Mutating a minibinder against a bacterial DUF2442 protein

The target is a bacterial DUF2442 domain-containing protein.

Target sequence: MPSCVKVLNVSPNGVRLSVKGREHFLPYDEFPWFQNARLAEIQRVQLLHGRHLYWDRLDVDLDLDSLDQPAHYPLTYR

Starting binder: GKKLSEEEIKEILIEMAKERIKEIKKEHKNAKRFELEFKFRDFGKRIFLKARIFEVDENGEKTYVGVVDGRLRV

All structures here are computed, and every effect on binding is judged from those models rather than measured.

What does K2L/F48G/Y64H/R71N do to the starting binder?

Prediction: Essentially no change, so the start remains the current lead. G48 gives up packing against target P32 and W33, and H64 keeps its hydrogen bonds to target H49 and H52 but loses D61. N71 trades packing on target F31 for hydrogen bonds to the backbone of E30 and A71. These effects may offset one another.

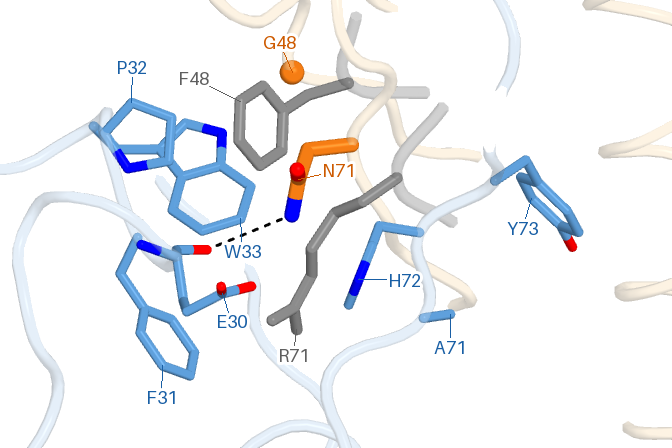
R71N and F48G near target E30, F31, P32 and W33, with old side chains gray, new ones orange and target residues blue. These views use one predicted model apiece and draw its polar contacts as dashes; the discussion ignores those that don't recur across predictions.

What happens with F48A alone, on the binder's second strand?

Prediction: A large gain. Alanine still rests against target W33 but leaves P32, while binder R46 and K50 add salt bridges to target D29 and D59, respectively. Removing the bulky ring probably lets the strand settle better. This variant becomes the current lead.

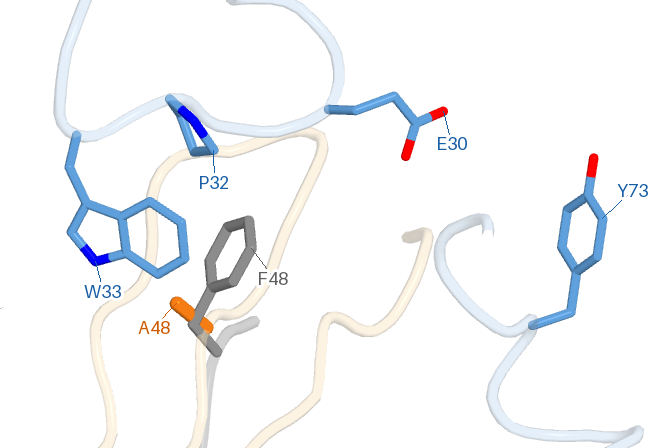
F48A beside target P32 and W33.

How does R20E/R46A/V65N/D69I compare with that lead?

Prediction: The loss is large, with no reliable placement of the binder. The mutations remove the arginines that paired with target D63, D29 and E30, along with binder D69, which hydrogen-bonded to target S66 and the D63 backbone. No single mutation can be blamed.

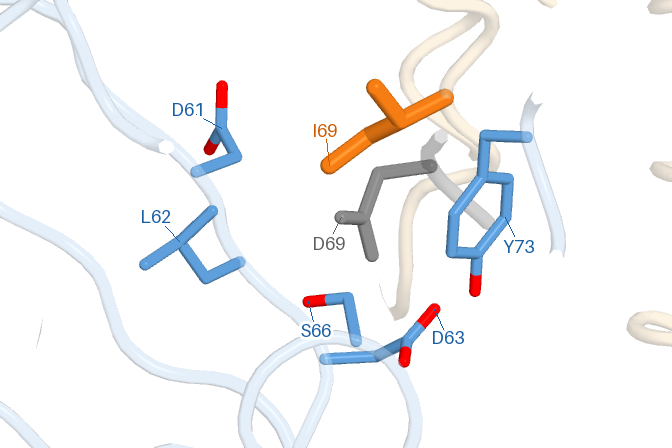
D69I among target L62, D63 and S66.

What follows from I12L/R41E/R52Q/L72F?

Prediction: A loss. Binder L12 and F72 gain packing against target Y73, and E41 hydrogen-bonds to target W33. Neutral Q52, however, cannot keep the salt bridges to target D59 and D61. Reducing positive charge near these aspartates may cost more than the new contacts return.

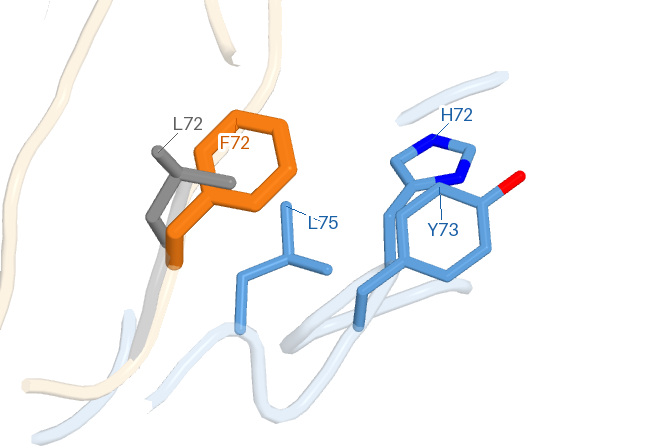
L72F with target H72, Y73 and L75.

How does R71M, on the third strand, fare?

Prediction: It brings a large loss. Arginine lay against target F31 and W33 and hydrogen-bonded to the backbone of E30 and S66. Methionine offers only packing, against target P32 and W33, which suggests that this site needs arginine's polar tip as well as its long stem.

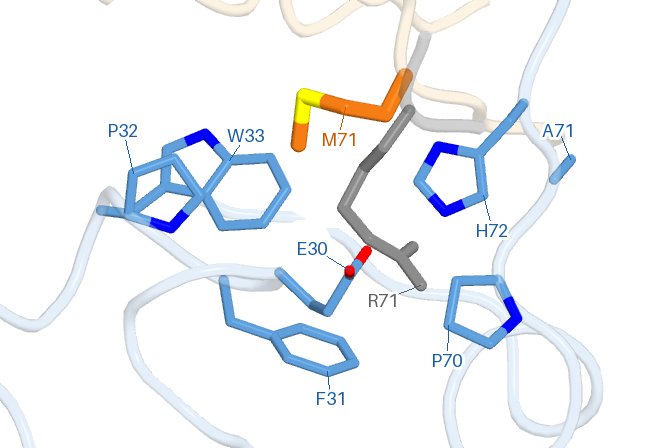
R71M near target E30, F31, P32 and W33.

What is the effect of A48P/L49P/K50S/E55K, all in the second strand?

Prediction: A large loss, and the binder shifts position. P48 reaches target V60 and L62, but binder F43 leaves target P32 and W33. S50 replaces the lysine's salt bridges with a hydrogen bond to target D61. Prolines lack the backbone NH used in strand pairing and may distort the sheet, though their effect is not isolated.

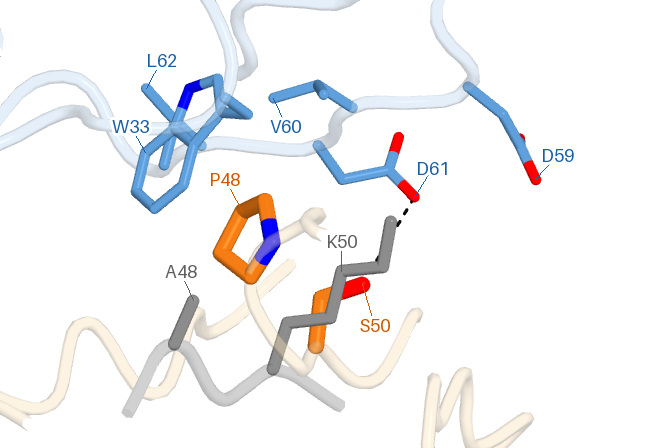
A48P and K50S with target W33, D59, V60, D61 and L62.

Where does R46N/R52N/Y64K/V67N leave the design?

Prediction: At a large loss, without a dependable bound model. The two arginines had paired with the target's acidic patches, D29 with E30 and D59 with D61, while binder Y64 and V67 had covered target H52 and D61. Weakening all these sites together is probably too much.

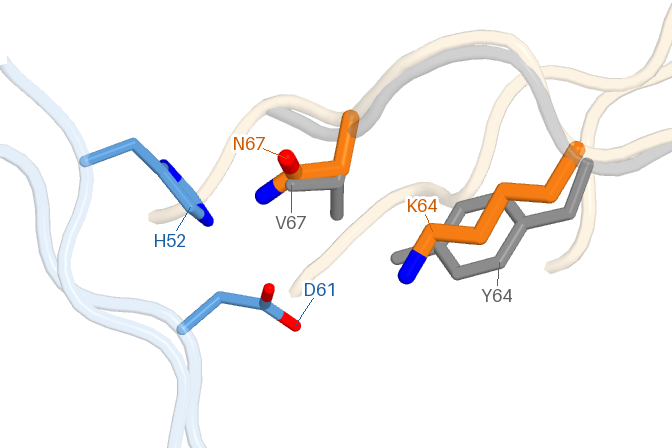
Y64K and V67N by target H52 and D61, with the old binder overlaid on the new pose.

What comes of E23D/R46E/R52M/L72F?

Prediction: A large loss results, and the binding arrangement is uncertain. Binder E46 puts a negative charge where arginine met target D29 and E30, and M52 removes the partner of target D59 and D61. Poorer charge matching is a plausible cause.

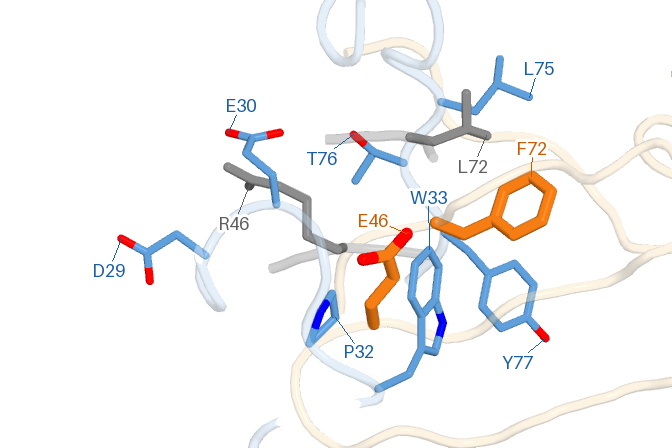
R46E and L72F with target D29, E30, L75 and Y77.

What if the only mutation is R73W, near the binder's C-terminus?

Prediction: A loss. The salt bridge to target E30 gives way to packing against D29 and R78. A bulky aromatic ring may be a poor match for these charged surroundings.

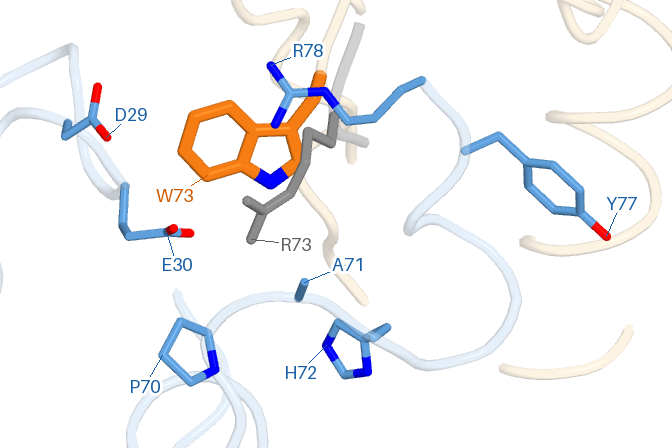
R73W beside target D29, E30 and R78.

How does the lead respond to F43V, in the loop between its first two strands?

Prediction: With a loss. Phenylalanine covered target P32 and W33, whereas valine reaches only P32. Binder R71 also loses its hydrogen bond to target S66. The shorter side chain seems unable to span this hydrophobic patch.

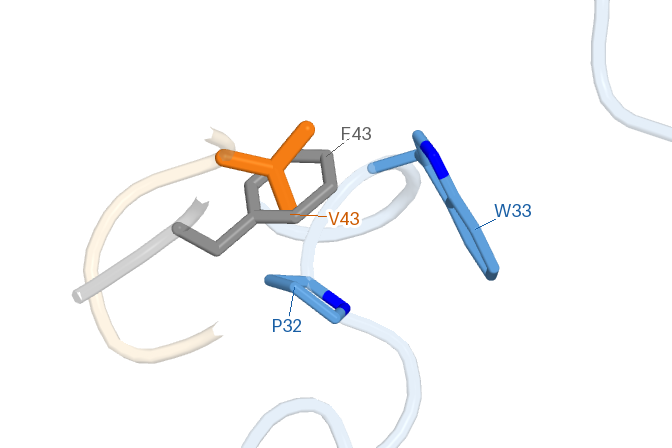
F43V next to target P32 and W33.

What does R73P do?

Prediction: It is roughly neutral and is not carried forward. Proline drops the salt bridge to target E30 and makes no lasting contact, while binder M16 picks up target P74 and L75. That bridge therefore looks dispensable, and the loss with tryptophan more likely reflects the ring itself.

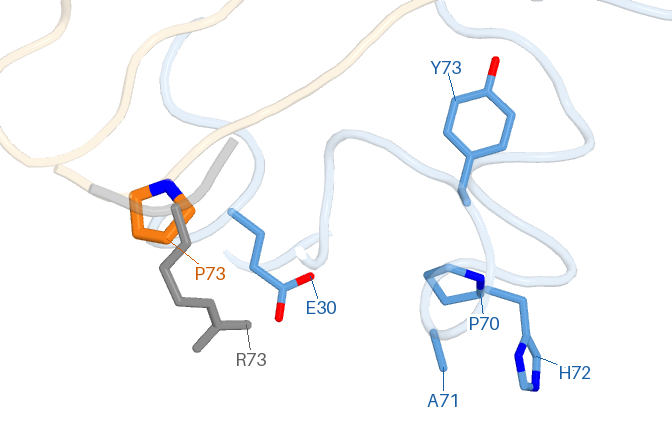
R73P near target E30, A71 and H72.

How does R20K/F43E/R46K/R71K turn out?

Prediction: The variant suffers a large loss, and no trustworthy complex emerges. Lysine keeps the charge but may not reproduce the hydrogen bonds of binder R71 to the target backbone. E43 also puts an acid where a ring covered target P32 and W33. These effects cannot be separated.

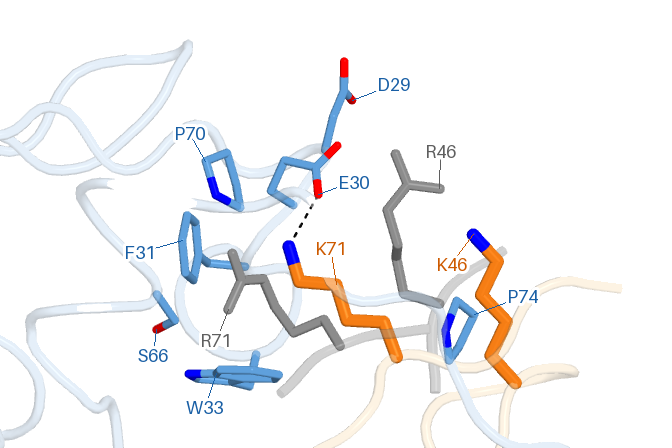
R71K and R46K with target D29, E30, F31, W33 and S66.

What should be expected from G1S/I12V/E23A/D69Y?

Prediction: A large loss, with the binder's position unresolved. The first three positions had little or no target contact in the lead, whereas binder D69 fitted against target L62, D63 and S66. Crowding by tyrosine and lost hydrogen bonds are the likeliest explanation, although D69Y is not tested alone.

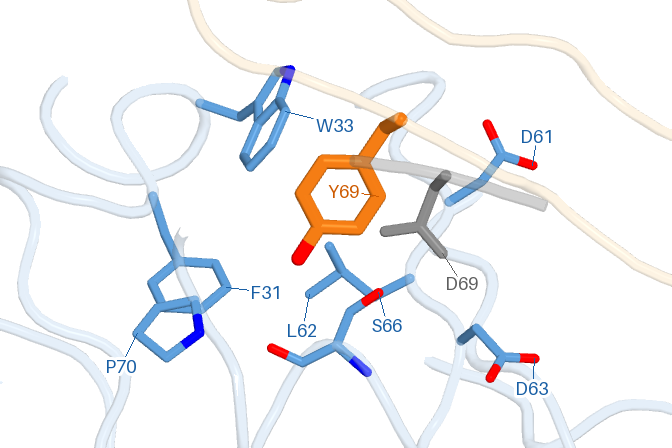
D69Y among target L62, D63 and S66.

What is the result of F43I?

Prediction: Here the loss is large. Isoleucine still touches target P32 and W33, so those contacts do not explain its size. As with valine, binder R71 loses its bond to target S66, hinting that a flat ring seats this region better than a branched side chain.

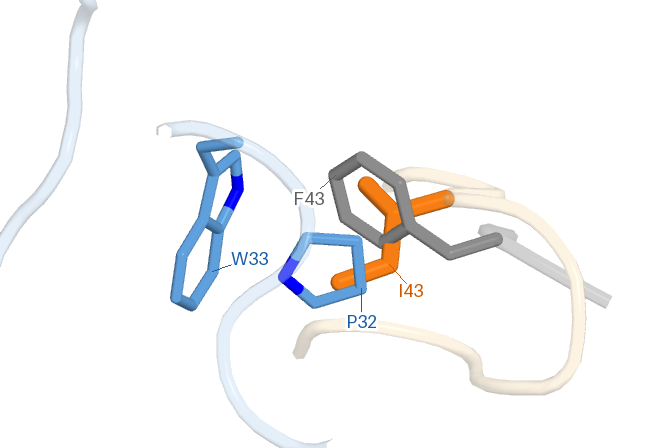
F43I beside target P32 and W33.

How does K25L/K50T/Y64Q/R73K measure up?

Prediction: It gives a loss. Binder Q64 only grazes target H49 and H52, where tyrosine packed and hydrogen-bonded around H52 and D61. T50 and K73 also forfeit their salt bridges. The missing ring may matter, but its share is unknown.

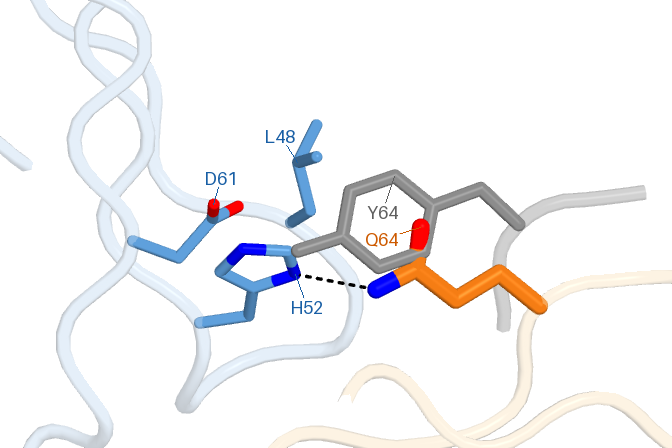
Y64Q with target L48, H52 and D61.

What does G1S/L4V/R46L/K50S bring?

Prediction: A gain, making this variant, with A48 retained, the current lead. Binder L46 exchanges salt bridges for packing against target E30 and P32, and V4 meets target P74, while S1 makes no stable contact. S50 gives up its bridges to target D59 and D61, but binder K39 now pairs with both. Nonpolar contact and compensation by K39 may explain the gain, though no mutation can take sole credit.

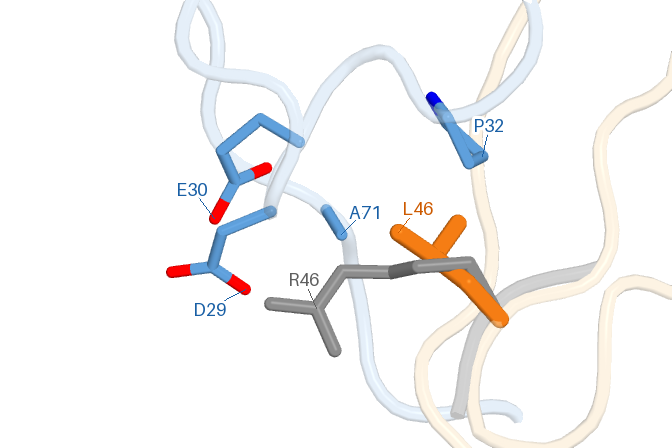
R46L near target D29, E30 and P32.

How does E8W/R52H/R71H/L72Q affect this lead?

Prediction: A large loss, leaving no credible docked structure. Binder E8 and R52 had formed salt bridges with target R78 and D61, and L72 had leaned on target Y77. Histidine is probably too short to replace R71 in bonding to the backbone of target E30, S66 and Q69, but any of the mutations could contribute.

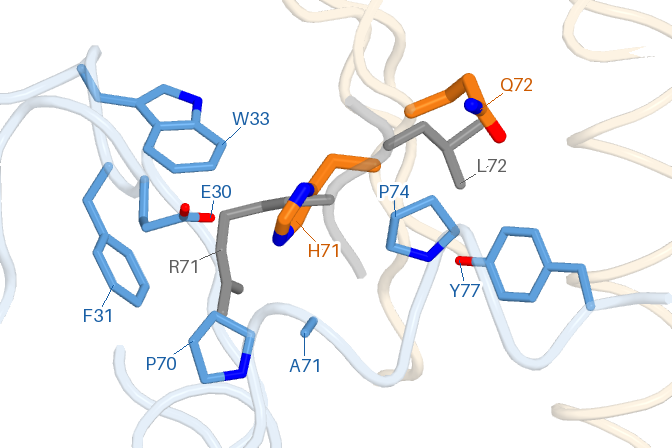
R71H and L72Q with target E30, F31, W33 and Y77.

The best design overall is G1S/L4V/R46L/F48A/K50S, a large predicted gain over the start, with a confidently modelled interface.

Final binder: SKKVSEEEIKEILIEMAKERIKEIKKEHKNAKRFELEFKFRDFGKLIALSARIFEVDENGEKTYVGVVDGRLRV

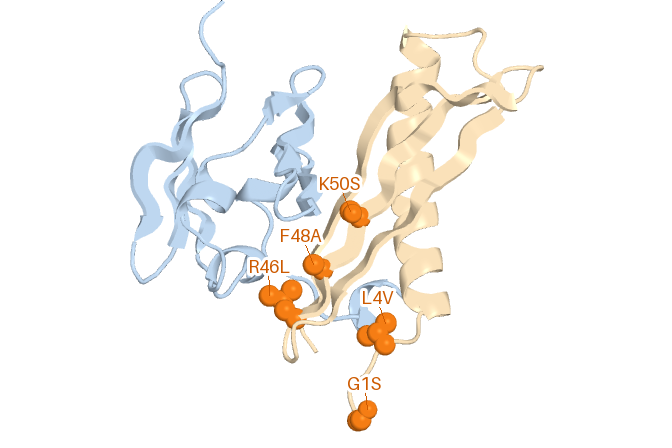
The final complex, with the target pale blue, the binder pale orange and side chains that differ from the start as orange spheres.

The predictions favor a binder that fits closely around target F31, P32 and W33. Single mutations give the clearest guidance: a small alanine at binder position 48, an aromatic phenylalanine at 43, and an arginine at 71 that both packs and hydrogen-bonds to the target backbone. Leucine at 46 also suits the edge of this patch, at least alongside binder S1, V4 and S50.

On less direct evidence, the models favor positive side chains at binder 39 and 52 facing target D59 and D61, tyrosine at 64 and valine at 67 against target H52, and aspartate at 69 beside target S66. The salt bridges from binder 46, 50 and 73 appear replaceable. The predictions argue against phenylalanine at 48, valine or isoleucine at 43, methionine at 71 and tryptophan at 73, and more tentatively against consecutive prolines in the second strand, bulky residues at 69 and replacing R52.